Mutating a nanobody against a calponin-homology domain protein

The starting design is a nanobody that lays its CDR3 loop along an exposed strand of its target, a tetrapod calponin-homology (CH) domain-containing protein. Every structure here, and every gain, loss or tie, is a computed estimate rather than a measurement.

Target sequence: MRTSRAPSDEKTAQLRKDIESHLNVTLQDSLCESLANGVILCQLLNHLRPRSIPFIHVPSPAVPKLNPVKCRKNVDSFLEACQRLGVPEEDLCSPHDILDCDGLGRLHNTVQSLLLRRTMSPKP

Starting nanobody: EVQLAESGGGLVEPGGSLRLSCAASGRTFGLDVMGWGRQAPGKQRELVATITSGGSTDYVDSVKGRFTISRDNAKNTVYLQMNSLKPEDTAVYYCNAGTIDDPDGLLLSWGQGTQVTVSS

This is the structural model for those sequences.
Amino acid sequence: MRTSRAPSDEKTAQLRKDIESHLNVTLQDSLCESLANGVILCQLLNHLRPRSIPFIHVPSPAVPKLNPVKCRKNVDSFLEACQRLGVPEEDLCSPHDILDCDGLGRLHNTVQSLLLRRTMSPKP
Amino acid sequence: EVQLAESGGGLVEPGGSLRLSCAASGRTFGLDVMGWGRQAPGKQRELVATITSGGSTDYVDSVKGRFTISRDNAKNTVYLQMNSLKPEDTAVYYCNAGTIDDPDGLLLSWGQGTQVTVSS
């Protein structure tokens, strides 16, 4: 577990800004609560490269919270898609960084790397 | 991979009606559920209506009585008839399709969206 608190505040602020601007959403005050189920991250991936994650686990209307197994599946799909789009291993956060909210600074690095790839020509 | 193509969005006055359509193509086997979600400006995407291959429907409370979902299984097409539209219905409407994953979840693919604007 490695975080830089002062730069982490800037990193989490920038992470929120990047997601909100690309998806035209307003995230909850707790960035973790917005991101931990993986749905918004998968939506970001598909916004940047359509159909990169063909299916996303979402809560049913009757049960508003997604169970942890499905949250992990979404997060794994997001990280695998990041790798396919060329995010290098050194920029790729772990599923734990997202699911347990322990590495939002590392997630910021992943998203920044992803956004740089968005501006380059698509590869495979 | 399934591809979803929405149509029918537009600008309408309050109280008016619109009919959205969405055709699924590609890998369309096993689409147990089709439906619609929407994202209003600055809001997160919400499910609006779903319909199973057997015809069972579900709606979010805010549209019940005003919106009607239907599907044509032979054409893999889902429709949303929207009546009595209100400014708060202004959103990008997204078609979705997929499977019922377990009692508390859906596994969905999403379309690109069609804009519905209800002017005041």

Numbering runs sequentially along each chain, with no antibody scheme. The binder's Leu106 and Leu108 pair backbone to backbone with target Val58 and Ile56, respectively. Between them, Leu107 lies across target Phe55, Ile56 and His57, while binder Ser109 hydrogen-bonds to the backbone of target Pro54. Earlier in the loop, Asp101 and Asp102 form salt bridges with target Lys70. The framework contributes too, with Gln39 and Gly42 hydrogen-bonding to the target's Leu23 to Thr26 segment and Leu47 resting on target Pro61.

1. Leu106Ile underperforms the starting design in silico by a wide margin. The leucine pairs with target Val58 and leans on Ser60, whereas the variant cannot be placed reliably on the target. The two side chains are isomers, so the likely problem is shape, with isoleucine branching right beside the paired backbone. The starting design remains the parent sequence, the best so far and the one that receives new mutations.

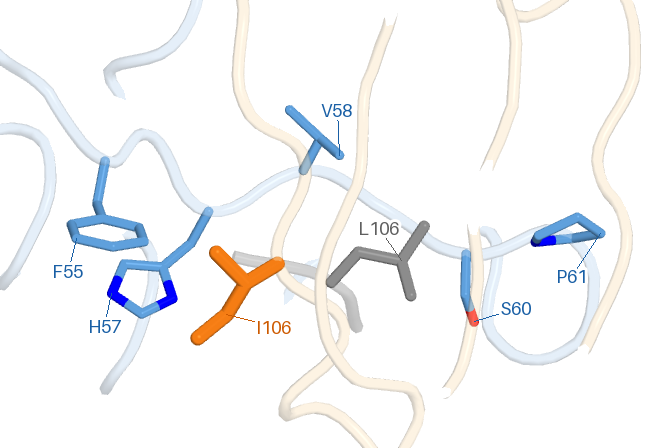
Leu106Ile beside target Phe55, His57, Val58, Ser60 and Pro61, with the old side chain gray, the new one orange and target residues blue. These views use one predicted model apiece and draw its polar contacts as dashes; the text counts only contacts that most of the models share.

2. Leu107Met underperforms the parent sequence and is dropped. Methionine still covers target Phe55 and His57 but gives up Ile56, and binder Leu47 loses its contact with target Pro61. A branched leucine may fill this patch better than a slender, flexible chain.

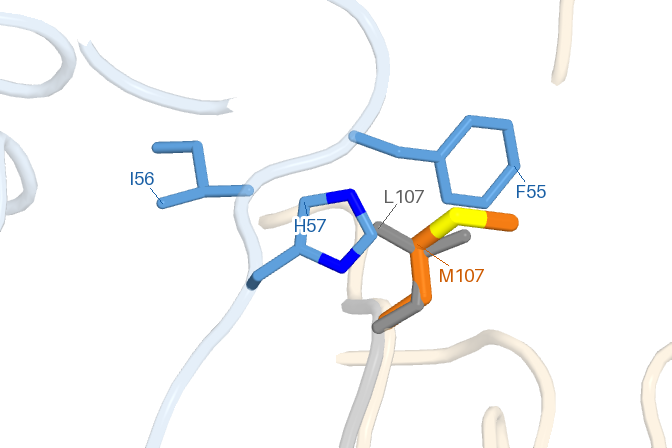
Leu107Met with target Phe55, Ile56 and His57.

3. With Leu108Met, the variant underperforms badly. Leucine here both hydrogen-bonds to the backbone of target Ile56 and sits against Val58, and with methionine no dependable binding mode emerges. Methionine has the same backbone groups to offer, which suggests that the pairing relies on a well-fitted side chain.

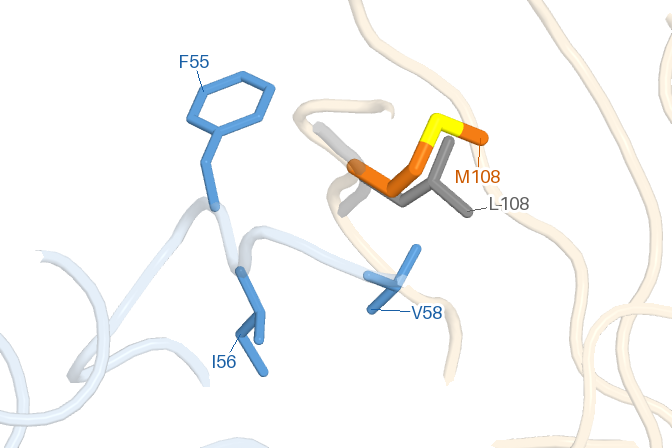
Leu108Met with target Phe55, Ile56 and Val58.

4. Thr99Val outperforms the parent sequence in silico and is carried forward. Neither residue at this CDR3 position makes lasting contact with the target, but binder Asp104 gains a backbone hydrogen bond to target Ser60. Exchanging a hydroxyl for a methyl may act indirectly, through the way the loop settles.

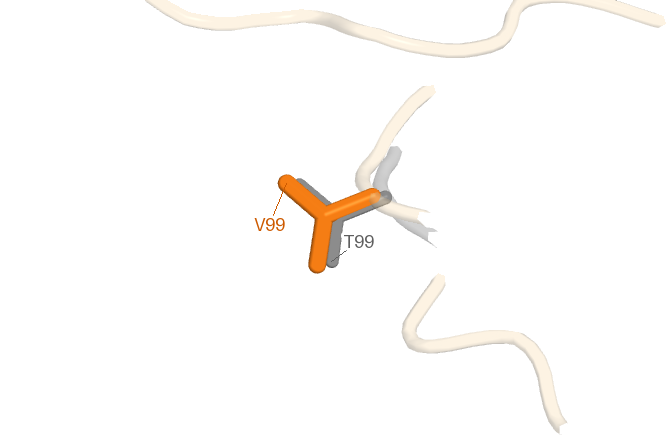
Thr99Val, with no target residue near enough to draw.

5. Ser109Pro sharply underperforms the new parent sequence. Serine hydrogen-bonds to the backbone of target Pro54 and touches Phe55, while the proline variant has no convincing docked position. Proline lacks both a hydroxyl and an amide hydrogen, and it constrains the backbone, any of which could unsettle this end of the paired segment.

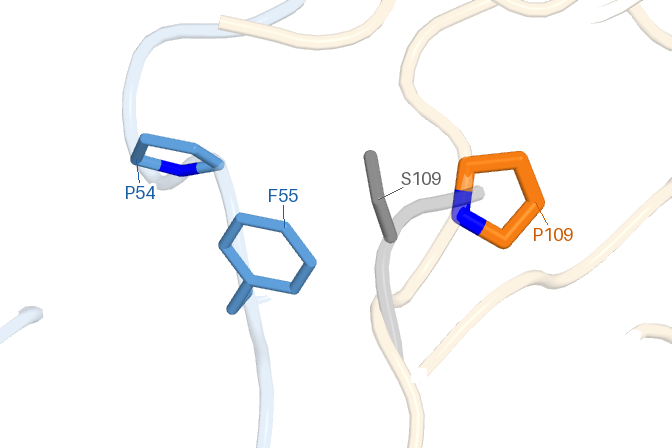
Ser109Pro, superimposed on the parent's pose, near target Pro54 and Phe55.

6. Combining Gly98Ser, Leu106Ile and Leu107Asp gives a variant that underperforms heavily. In the parent, Gly98 grazes target Phe55, Leu106 pairs with target Val58, and Leu107 covers the target's Phe55 to His57 patch. The variant yields no trustworthy complex. Burying a carboxylate on that patch is plausibly costly, but Leu106Ile has already hurt on its own, so the blame cannot be apportioned.

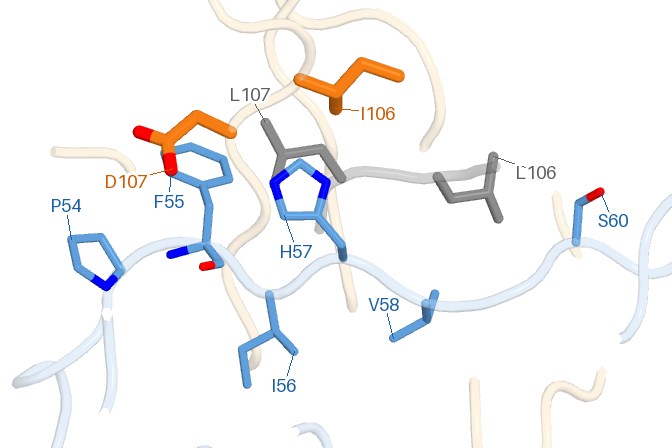
Leu106Ile and Leu107Asp, superimposed on the parent's pose, along target Pro54 to Val58 and Ser60.

7. Together, Ile100Pro, Asp102Ile and Ser109Thr outperform the parent sequence, and all three are kept. Position 100 has no persistent target contact before or after. Asp102 by now only brushes target Lys70, and Ile102 makes a backbone hydrogen bond to that lysine. Thr109 preserves serine's contacts with target Pro54 and Phe55, while the bond from binder Asp104 to target Ser60 disappears. Proline may stiffen the loop and threonine may favor an extended backbone, but no single mutation can be credited.

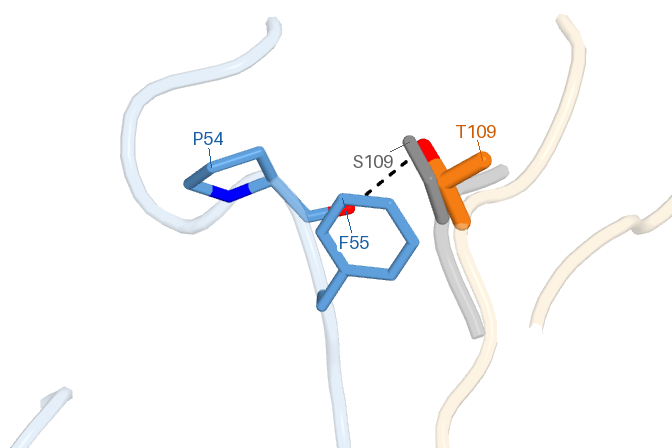
Ser109Thr with target Pro54 and Phe55.

8. Leu107Glu greatly underperforms the updated parent sequence. Where leucine rests on target Phe55, Ile56 and His57, glutamate leaves the nanobody without a well-defined placement. Here the charge is introduced alone, and the likely reading is that this surface cannot repay the cost of stripping water from a carboxylate.

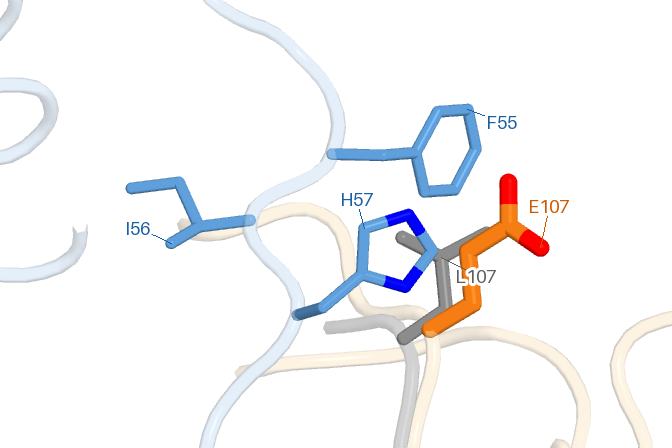
Leu107Glu with target Phe55, Ile56 and His57.

9. The variant carrying Ile102Leu, Pro103Met and Leu107Ile underperforms by a large margin. In the parent, these positions respectively hydrogen-bond to target Lys70, skim target Asn67 and cover the patch around target Phe55. The new complex is too uncertain to read contacts from. Losing proline's rigidity or moving the branch point at 107 could each matter, and the effects are not separated.

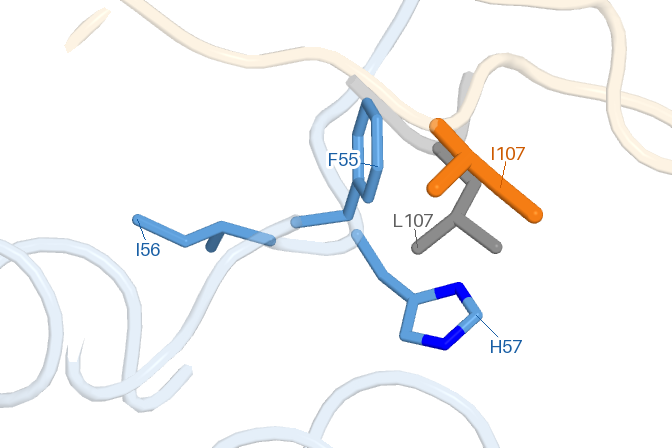
Leu107Ile with target Phe55, Ile56 and His57.

10. Gly105Arg, Leu107Arg and Thr109Ile, made at once, underperform severely in silico. The parent's Gly105 lightly touches target Val58 to Ser60, and its Leu107 and Thr109 share target Phe55. No credible arrangement replaces this one. Bulky positive side chains near target Lys70 may be unwelcome, as may losing the hydroxyl beside target Pro54.

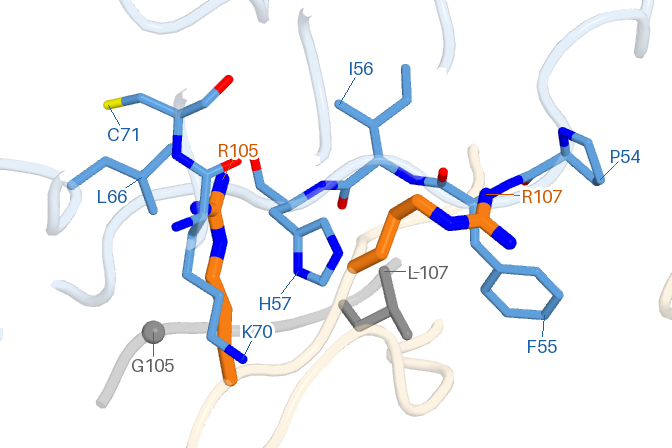
Gly105Arg and Leu107Arg, superimposed on the parent's pose, with target Pro54 to His57, Leu66, Lys70 and Cys71.

11. Leu106Phe outperforms the parent sequence and becomes part of it. The backbone bond to target Val58 persists, and the ring settles against target Ser60, a contact that leucine makes in the starting design but no longer in the parent. Binder Ile102 meanwhile loses its hydrogen bond to target Lys70. The broad, flat ring probably adds useful packing without crowding the backbone.

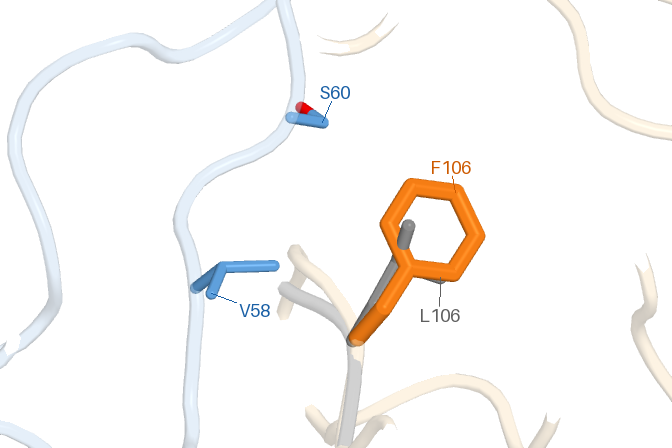
Leu106Phe with target Val58 and Ser60.

12. With Gly105Ser, Phe106Ile and Leu108Val, the design underperforms considerably. Ile106 and Val108 retain their predecessors' strand pairing and packing, and Ser105 adds only glancing contacts with target Leu66 and Lys70. Binder Leu31 now meets target Phe55, and binder Asp104 hydrogen-bonds to target Ser60 and Asn67, while framework Gly42 loses its bond to target Asn24. These contacts do not explain so large a drop, though it agrees with the earlier results for isoleucine at 106.

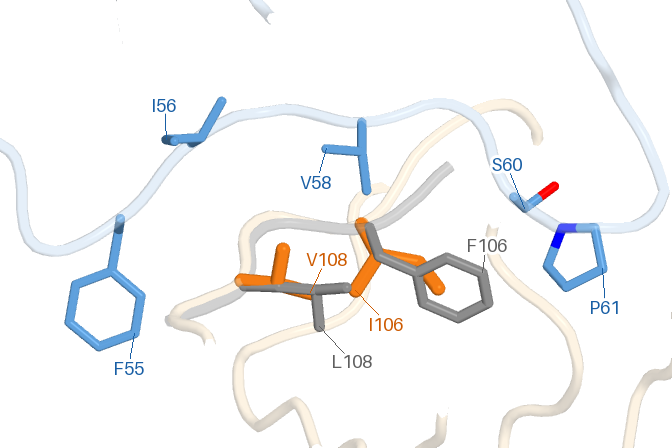
Phe106Ile and Leu108Val with target Phe55, Ile56, Val58, Ser60 and Pro61.

13. Ile102Glu performs about on a par with the parent sequence, which keeps its isoleucine. Either residue makes only faint contact with target Lys70, so the added charge brings no salt bridge. Binder Phe106 picks up packing against target Val58, with no evident net benefit. The side chain at 102 seems to matter little in this setting.

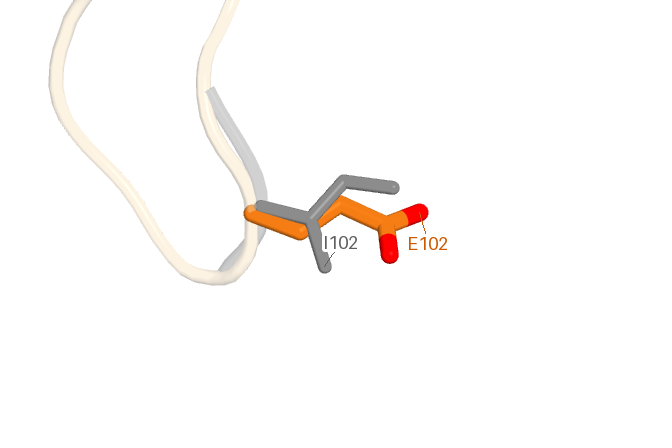
Ile102Glu, with no target residue near enough to draw.

14. Phe106Met underperforms in silico, so phenylalanine stays. Methionine holds the backbone bond to target Val58 but shifts its packing from target Ser60 to Val58, and binder Ile102 regains its bond to target Lys70. The ring's fit appears to be worth more than that peripheral hydrogen bond.

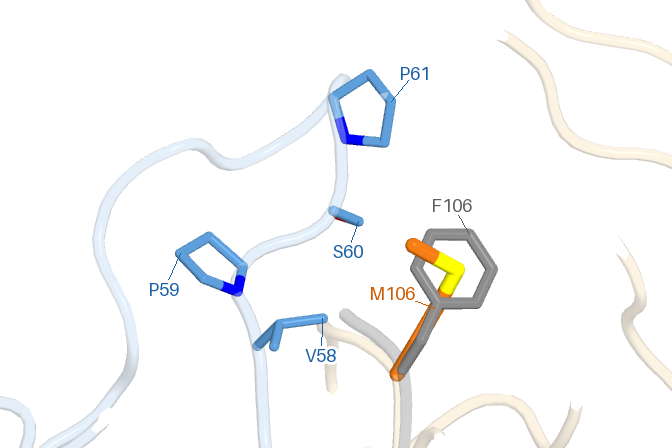
Phe106Met with target Val58, Pro59, Ser60 and Pro61.

15. Leu107Phe underperforms the parent sequence by a long way. The ring touches target Phe55, Ile56 and His57 just as leucine does, so the contacts offer no explanation. Perhaps the larger, stiffer side chain fits only at the cost of strain in the neighboring strand pairing.

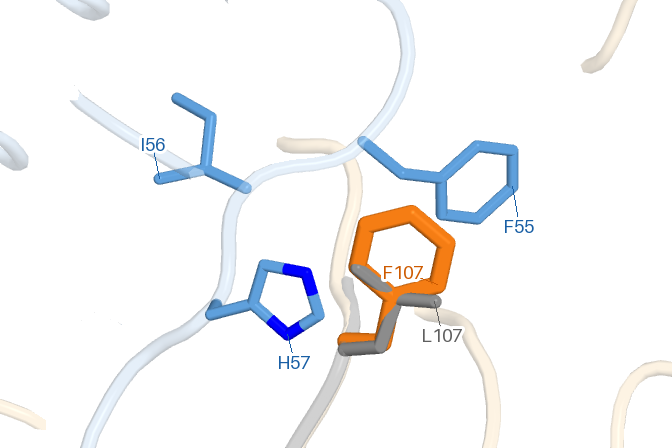
Leu107Phe with target Phe55, Ile56 and His57.

The best design overall is variant 11, which carries Thr99Val, Ile100Pro, Asp102Ile, Leu106Phe and Ser109Thr. It far outperforms the starting design in silico, and its interface is predicted with confidence.

Final nanobody: EVQLAESGGGLVEPGGSLRLSCAASGRTFGLDVMGWGRQAPGKQRELVATITSGGSTDYVDSVKGRFTISRDNAKNTVYLQMNSLKPEDTAVYYCNAGVPDIPDGFLLTWGQGTQVTVSS

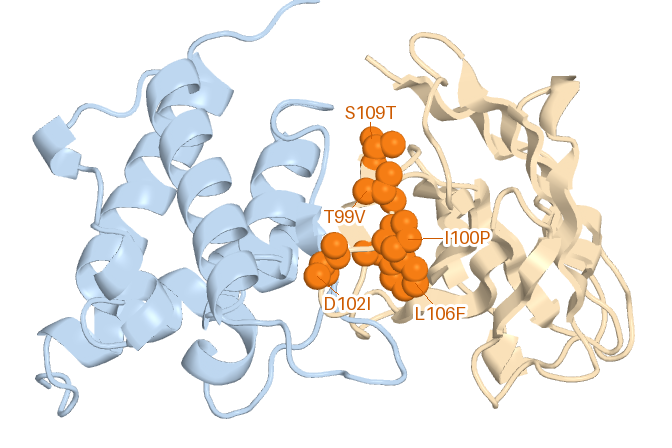
The whole final complex, with the target pale blue, the binder pale orange and side chains that differ from the start as orange spheres.

Against this target, the predictions favor a CDR3 whose residues 106 to 109 run along target Pro54 to Val58, with backbone pairing supported by closely fitted side chains. At binder position 106, phenylalanine does better than leucine or methionine. Leucine is preferred at 107, over target Phe55 to His57, and at 108, against target Val58. Position 109 is suited by a small hydroxyl-bearing residue, serine or threonine, that can hydrogen-bond to the backbone of target Pro54.

Around that core, the favored design keeps Asp101 against target His57 and Lys70, Asp104 on target Val63, and framework contacts from Gln39, Gly42, Gln44 and Leu47, although none of these is tested by mutation. Valine at 99 helps without steadily touching the target, and 102 accepts isoleucine or glutamate. The predictions disfavor isoleucine at 106, glutamate and probably other charges at 107, phenylalanine at 107, methionine at 107 or 108, and proline at 109. Along this strand, predicted binding appears to depend on the shape of each side chain as well as its hydrophobicity.